The target was a bacterial HTH iclR-type domain-containing protein.

Target sequence: MTFPHEPYAVAQLAMSQLKSAIYLLLKDAKSVGMKNSEIGRALGIYTGHVEHEGHISRTLLSIMEAEGVVEQNKETKLWSLKKI

Starting nanobody, numbered sequentially along the chain: QVQLVESGGGLVQPGGSLRLSCAASGFTSDRYIINWVRQPPGKGLEWVSGIFWDGDFKTYADSVEGRFTIIRDNDKKMVYLQMTSLKTEDTAVYYCAKDKLVRDGGRVIILLFDSEGQGTQVTVSS

A model of the two together, with the target as the first chain:
Amino acid sequence: MTFPHEPYAVAQLAMSQLKSAIYLLLKDAKSVGMKNSEIGRALGIYTGHVEHEGHISRTLLSIMEAEGVVEQNKETKLWSLKKI
Amino acid sequence: QVQLVESGGGLVQPGGSLRLSCAASGFTSDRYIINWVRQPPGKGLEWVSGIFWDGDFKTYADSVEGRFTIIRDNDKKMVYLQMTSLKTEDTAVYYCAKDKLVRDGGRVIILLFDSEGQGTQVTVSS
């Protein structure tokens, strides 16, 4: 099976894969959870301007939170999978 | 051996609904992702939706979000794609495809679309 070549199709799959990677990290972290910076570093997407390195993973986490997949503990700032 | 069998395709009018089924068997691990991919006439493959083995994480291409729902029944080893508000541009051969998790030197590598079924034709036409 050949991967998609059109830029739109490539981007749709890439977004799914990034969300999948975050889901896998949080699945393995269980109830302990992870900070945004830990997620960004673990995936190699903790980059950019100083004090803003976590923006990629933070944006993805915000999207996944809106989708009902993840939640953040407001006291510890740890992200975890939303319980069903 | 791994087997993926799609069914439920057919001819529908625009605005109609259709439910595709994917029967999945022969897996030695229960940690995998089932995807729906489609090939419109004369075009390359386009990823549509994916669901994790736990059934709790689902993803959708922007073009189908809000219209398609992916569903997993692990007891029956079935994955479904519920399609509503179908458009002529949804016309394609739809495949279910499995990602494989492979350990390599202590890492887990996801091999995208390492297995797929024969496909099922969906035609949306007046």
């Amino acid at each position: 099976m050949t991967f998609p070549h059109e830029p739109y199709a490539v981007a749709q799959l890439a977004m799914s894969q990034l969300k999948s990677a975050i889901y896998l990290l949080l699945k393995d972290a269980k109830s302990v959870g992870m900070k945004n910076s830990e997620i960004g570093r673990a995936l190699g997407i903790y980059t950019g301007h100083v004090e803003h390195e976590g923006h990629i993973s933070r944006t993805l986490l915000s999207i996944m939170e809106a989708e009902g997949v993840v939640e953040q503990n407001k006291e510890t700032k740890l992200w975890s999978l939303k319980k069903i | 051996q791994v087997q993926l069998v799609e069914s439920g395709g057919g001819l529908v009018q625009p605005g109609g609904s259709l439910r595709l089924s994917c029967a999945a068997s022969g897996f030695t691990s229960d940690r995998y992702i089932i995807n729906w991919v489609r090939q419109p006439p004369g075009k390359g493959l386009e990823w549509v939706s994916g669901i994790f083995w736990d059934g709790d994480f689902k993803t959708y291409a922007d073009s189908v979000e809000g219209r398609f729902t992916i569903i997993r029944d692990n007891d029956k080893k079935m994955v479904y794609l519920q399609m509503t508000s179908l458009k002529t541009e949804d016309t394609a051969v739809y495949y279910c495809a499995k990602d494989k998790l492979v350990r390599d030197g202590g890492r887990v590598i996801i091999l995208l679309f390492d297995s797929e079924g024969q496909g099922t034709q969906v035609t949306v036409s007046s």

All structures and binding effects here are model predictions, and experiments might show something different.

The first variant swapped F to G at position 57 of the binder, where the ring had rested against the target's K19, Y23, M64 and V69. With this swap, the complex was predicted to be less stable. No reliable pose emerged, probably because glycine left that largely hydrophobic patch uncovered. The starting design remained the current lead.

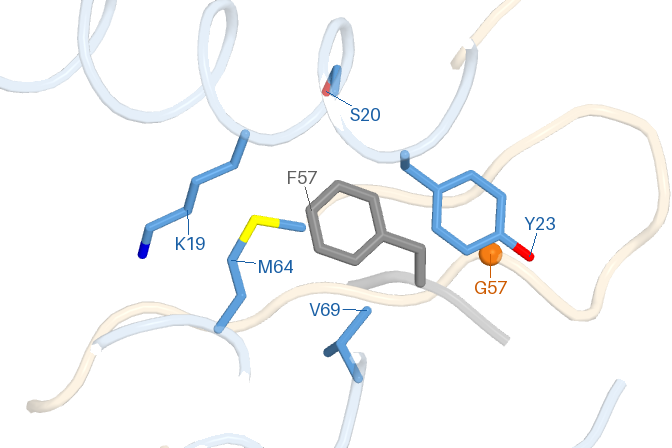
F to G at position 57, with the old side chain gray, the new residue orange, and target K19, S20, Y23, M64 and V69 blue. These views use one predicted model apiece and draw its polar contacts as dashes; only those that persist from model to model count as bonds in the text.

Next came L to W at position 112, whose leucine lay against target Q17. The modelled association seemed to hold. Tryptophan met the same glutamine, so its extra bulk apparently found nothing useful to do, and the swap was not kept.

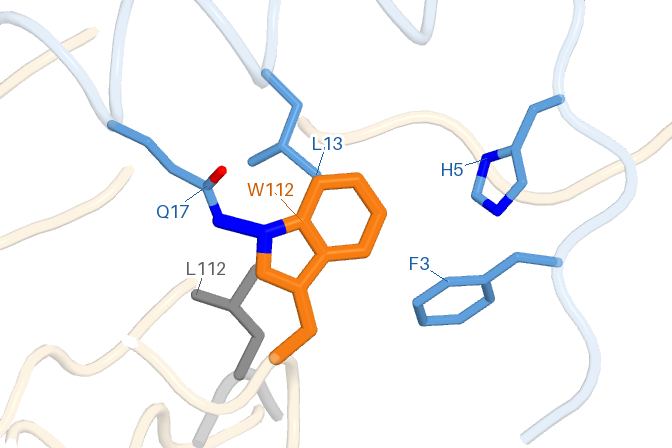
L to W at position 112, with target F3, H5, L13 and Q17.

One variant paired L to F at position 112 with F to V at position 113. The leucine had touched target Q17, and the phenylalanine target F3 and L13. This binder was predicted to engage the target about as tightly as the current lead, which stayed. F112 reached both F3 and Q17, while V113 had no lasting partner. The new ring may have compensated for the lost one, though contacts also shifted elsewhere.

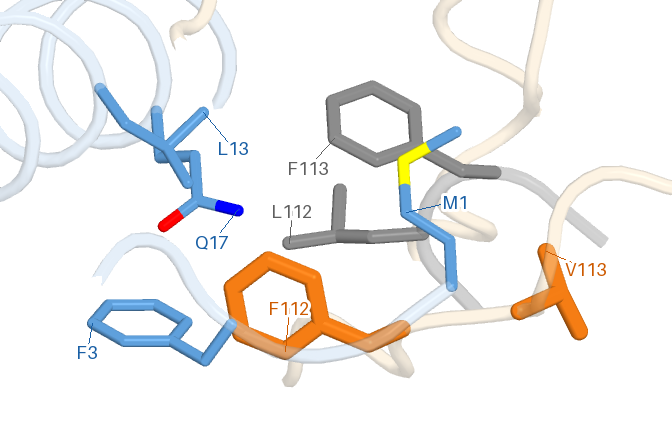
L to F at position 112 and F to V at position 113, with target M1, F3, L13 and Q17.

The swap of D to E at position 54 lengthened a side chain that hydrogen-bonded to target Y23 and formed a salt bridge with target K27. In the model, the binder held the target about as firmly. Glutamate kept the salt bridge, and binder D56 took over the bond to Y23, which plausibly evened things out. The current lead kept its aspartate.

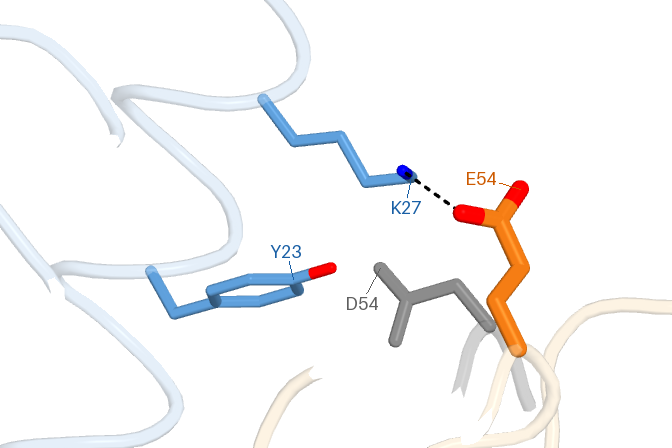
D to E at position 54, with target Y23 and K27.

Swapping F to L at position 113 removed the ring lying against target F3 and L13. The binder was expected to bind much as before. Leucine retained only L13, and other contacts came and went: binder V108 reached target A21, for instance, while binder W53 left target L24. These changes may have cancelled out, and the swap was set aside.

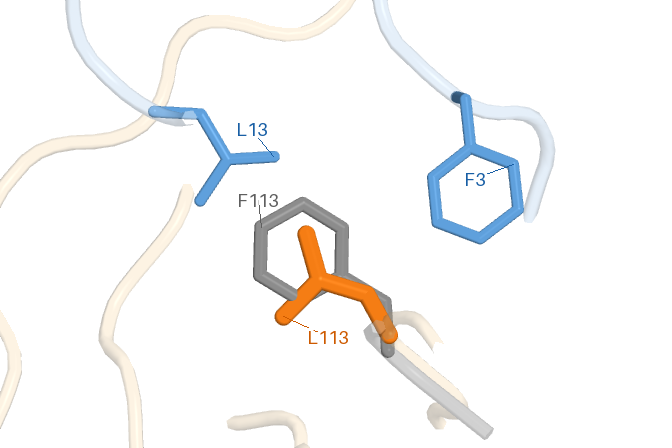
F to L at position 113, with target F3 and L13 and the old binder laid onto the new pose.

The next variant combined D to Y at position 54 with F to N at position 57. The aspartate had bonded to target Y23 and K27, and the ring had covered target K19, Y23, M64 and V69. Given both swaps, the computed complex was less stable, and they were dropped. There was no dependable pose to inspect. Losing F57 could account for it, as with glycine, but the tyrosine's share was not isolated.

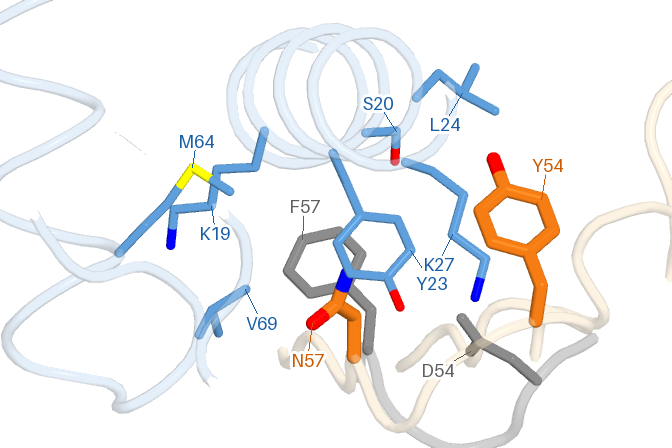
D to Y at position 54 and F to N at position 57, laid onto the earlier pose, with target K19, Y23, K27, M64 and V69.

Then came F to R at position 52 together with F to M at position 113. The first ring had contacted target S20, Y23 and L24, the second target F3 and L13. The predicted association seemed to deteriorate sharply, and neither swap was retained. The binder found no convincing placement. Since position 113 had tolerated smaller residues, a charge forced against Y23 and L24 was the likelier cause, though an unproven one.

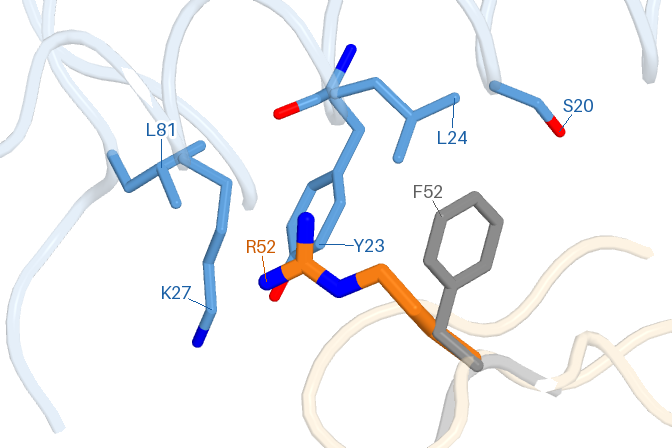
F to R at position 52, laid onto the earlier pose, with target S20, Y23, L24, K27 and L81.

The swap of D to F at position 56 replaced a residue that only grazed target Y23 and I84. The resulting binder was modelled as engaging the target about as tightly as the current lead. The ring settled against I84, at the very end of the target chain, perhaps too peripheral a contact to matter. It was not carried forward.

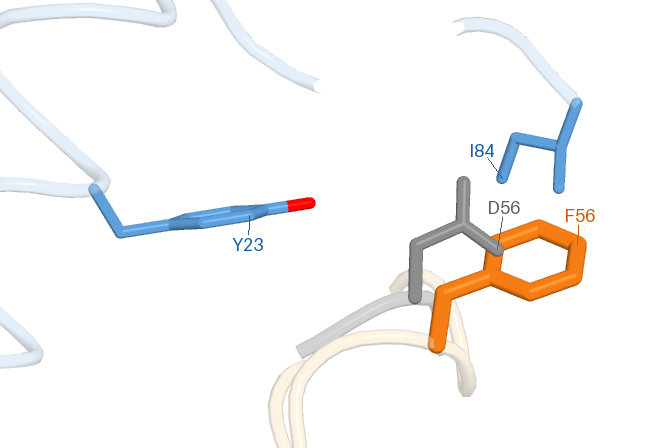
D to F at position 56, with target Y23 and I84.

Another variant swapped D to T at position 56, the same site on the fringe of target Y23 and I84. The binder was predicted to hold the target less firmly, so aspartate stayed. No trustworthy pose resulted, and the faint original contacts did not explain why threonine did harm where phenylalanine had not.

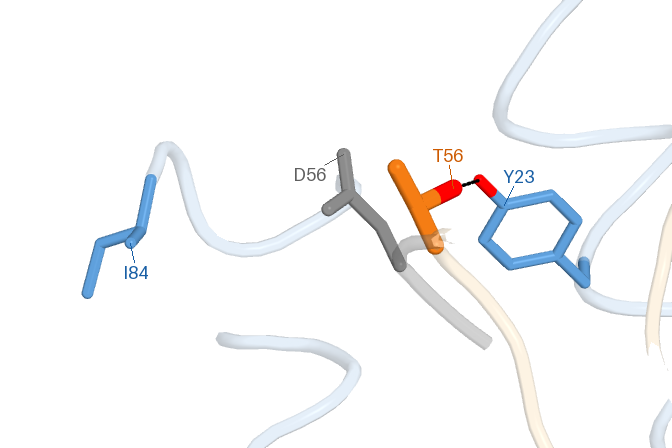
D to T at position 56, with target Y23 and I84.

Swapping I to R at position 33 changed a residue with no consistent hold on the target. The binder was now expected to bind more readily. Arginine hydrogen-bonded to target S16 and S20, a helical turn apart, and binder F57 also met S20. Its length and polar tip probably let it reach hydroxyls that isoleucine could not use. This variant became the current lead.

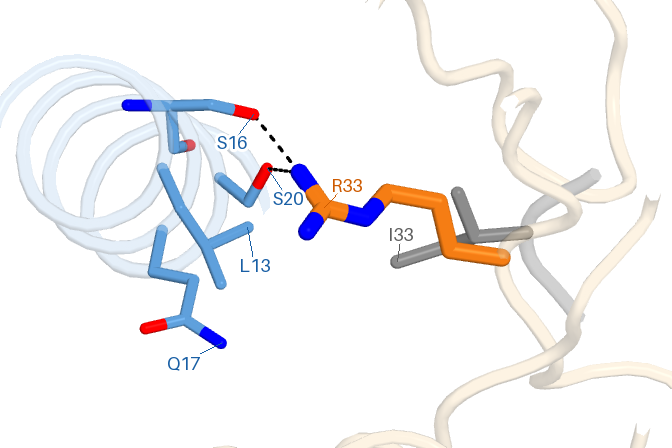
I to R at position 33, with target L13, S16, Q17 and S20.

On that background came F to V at position 52, where the ring now lay against target S20 and Y23. With valine, the complex was predicted to be far more stable, and this became the current lead. V52 kept Y23, while binder R33 settled against target Q17 and S20. Binder V37 also shifted from target M1 to F3. A smaller, still hydrophobic side chain may have given the arginine room to lie along the helix.

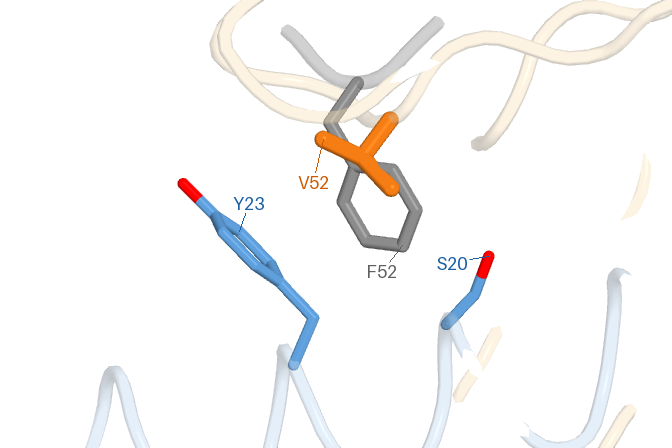
F to V at position 52, with target S20 and Y23.

The swap of R to V at position 33 replaced the side chain that bonded to target S16 and S20 and leaned on Q17. The modelled association seemed to deteriorate, so arginine was retained. Valine merely brushed S20, and new contacts elsewhere apparently did not compensate. Like the original isoleucine, it offered the serines no side-chain hydrogen bonds.

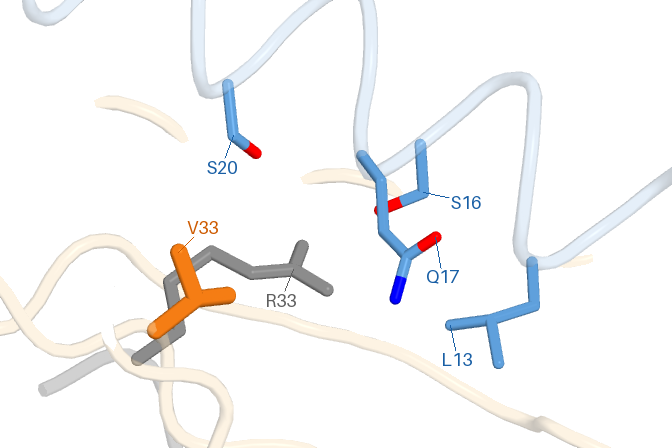
R to V at position 33, with target L13, S16, Q17 and S20.

Next was D to H at position 54, where aspartate still bonded to target Y23 and paired with target K27. This binder was computed to engage the target about as tightly as the current lead, which stood. Histidine lay against K27 without the salt bridge, and binder D56 again picked up the bond to Y23. That backup may explain why both histidine and glutamate were tolerated.

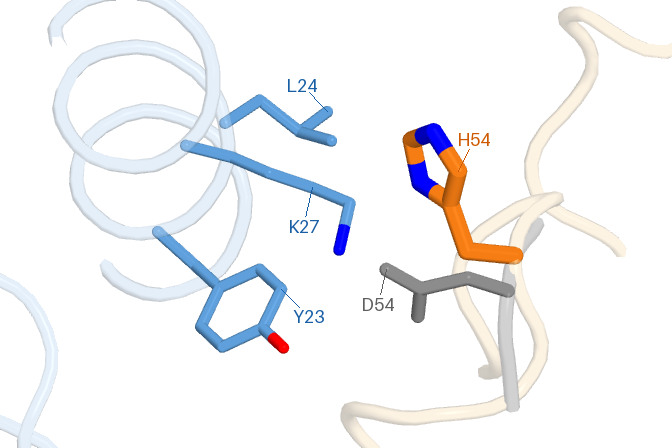
D to H at position 54, with target Y23, L24 and K27.

A further variant joined W to A at position 53 with L to I at position 101. The tryptophan had touched target Y23 and L24, and the leucine target S20 and A21. In the prediction, the binder held the target more firmly, and both swaps entered the current lead. A53 made no persistent contact, but I101 added L24 to the leucine's partners, while binder R31 lost its salt bridge to target D28. Isoleucine may have covered L24 more comfortably than the bulky indole, though neither swap could be credited alone.

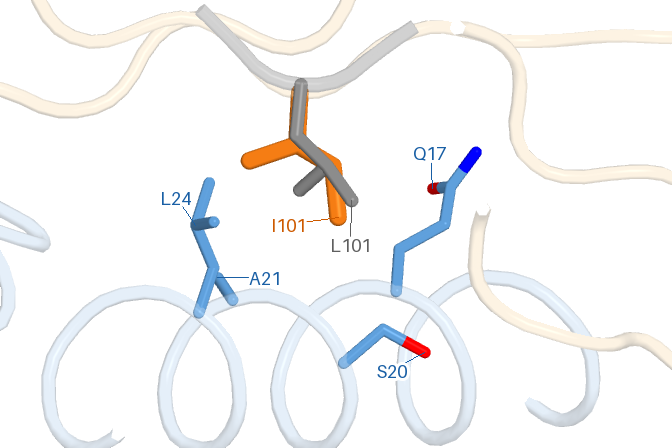
L to I at position 101, with target Q17, S20, A21 and L24.

Then R to L at position 103 was combined with F to L at position 113. The arginine had touched target L25 and formed a salt bridge with target D28, while the phenylalanine by now only skimmed target F3. The binder was expected to bind less readily, and the pair was dropped. L103 lay against target L24, L25 and D28, and L113 still only skimmed F3. Binder N35 and L45 came away from F3, so either that loosening or the missing salt bridge could have been responsible.

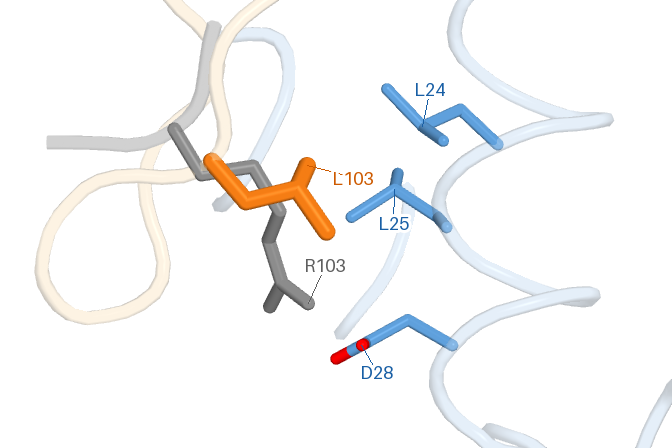
R to L at position 103, with target L24, L25 and D28.

Taken alone, R to L at position 103 again removed the arginine's contact with target L25 and its charge pairing with D28. The predicted complex was about as stable as before, and the current lead was unchanged. Leucine covered target L24, L25 and D28, apparently trading the salt bridge for hydrophobic contact of similar worth. That pointed to position 113 as the source of the pair's loss.

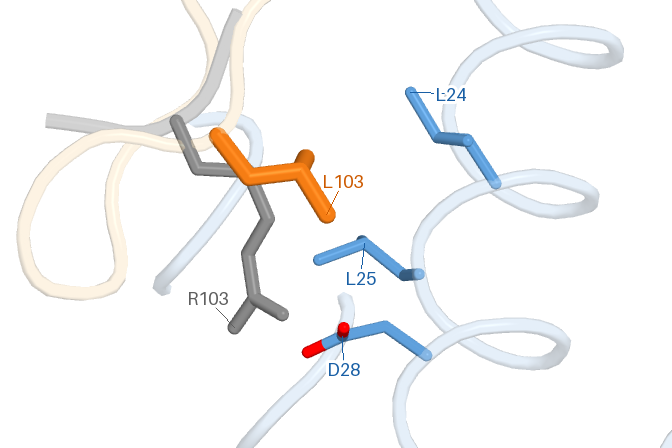
R to L at position 103, with target L24, L25 and D28.

Another pairing was N to M at position 35 with I to L at position 101. The asparagine had sat against target F3, and the isoleucine against target S20, A21 and L24. The computed association seemed to deteriorate greatly, and neither swap was kept. L101 preserved the isoleucine's partners, whereas M35 lost F3 and scarcely reached target L13. This cast suspicion on methionine, although the two effects were not separated.

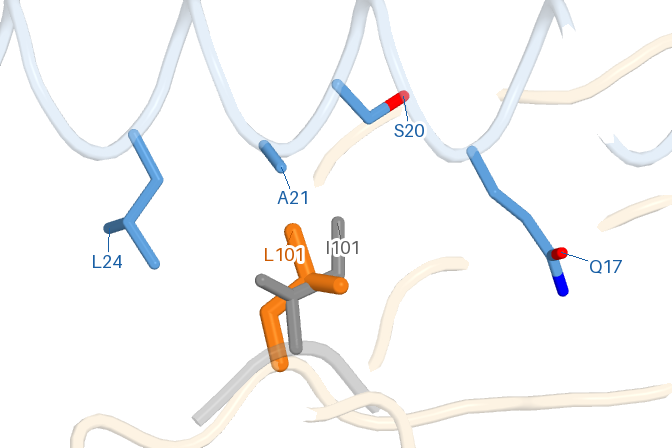
I to L at position 101, with target Q17, S20, A21 and L24.

The swap of F to L at position 113 was then made alone, replacing the ring that lightly brushed target F3. This binder was predicted to engage the target less tightly than the current lead, so phenylalanine stayed. Leucine itself contacted target F3 and L13, but binder N35, L45 and A97 all lost F3. The same swap had been neutral in the starting design, so its cost probably came from disturbing an arrangement around F3 that had formed since.

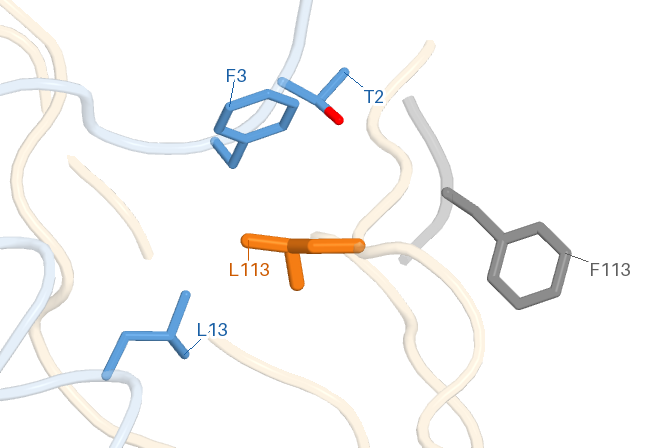
F to L at position 113, with target T2, F3 and L13.

The best design overall carried I to R at position 33, F to V at position 52, W to A at position 53 and L to I at position 101. It was predicted to bind far better than the start, with a confidently modelled interface.

Final sequence: QVQLVESGGGLVQPGGSLRLSCAASGFTSDRYRINWVRQPPGKGLEWVSGIVADGDFKTYADSVEGRFTIIRDNDKKMVYLQMTSLKTEDTAVYYCAKDKIVRDGGRVIILLFDSEGQGTQVTVSS

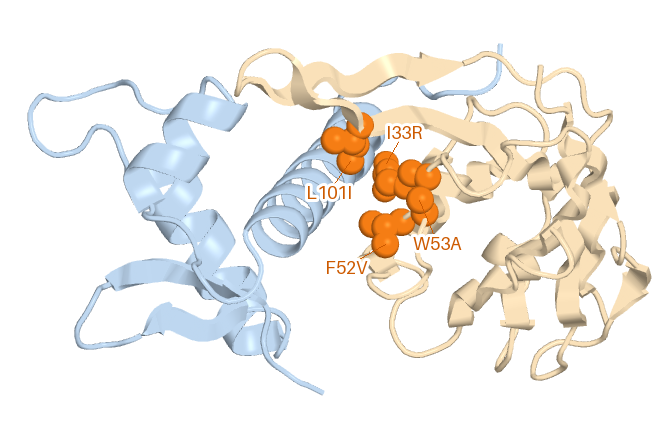
The final complex, with the target pale blue, the binder pale orange and the side chains that differ from the start as orange spheres.

Taken together, the predictions favored a binder that matched both the polar and the hydrophobic stretches of the target's helix from Q12 to D28. The polar stretch suited a long hydrogen-bond donor, R33, at target S16 and S20, supported by binder T59 at S16 and D99 at Q17. Around it they favored an aromatic F57 over target K19, Y23, M64 and V69, a small hydrophobic V52, and a small A53 paired with a branched I101. Binder W47 covered target Q12, L13 and S16, and binder V108 met target L25, A42 and L43, though neither was varied. Near the target's N-terminus, the preferred arrangement kept binder N35, L45 and A97 around target F3, with phenylalanine at position 113.

The salt bridges from binder positions 54 and 103 were each replaceable, and larger rings at 56 or 112 brought no clear gain. The predictions argued against glycine at 57, threonine at 56, a short hydrophobic residue at 33, a bulky ring at 52, and leucine at 113 once the cluster around target F3 had formed. Arginine at 52, asparagine at 57 and methionine at 35 also looked worth avoiding, although each was seen only alongside another swap.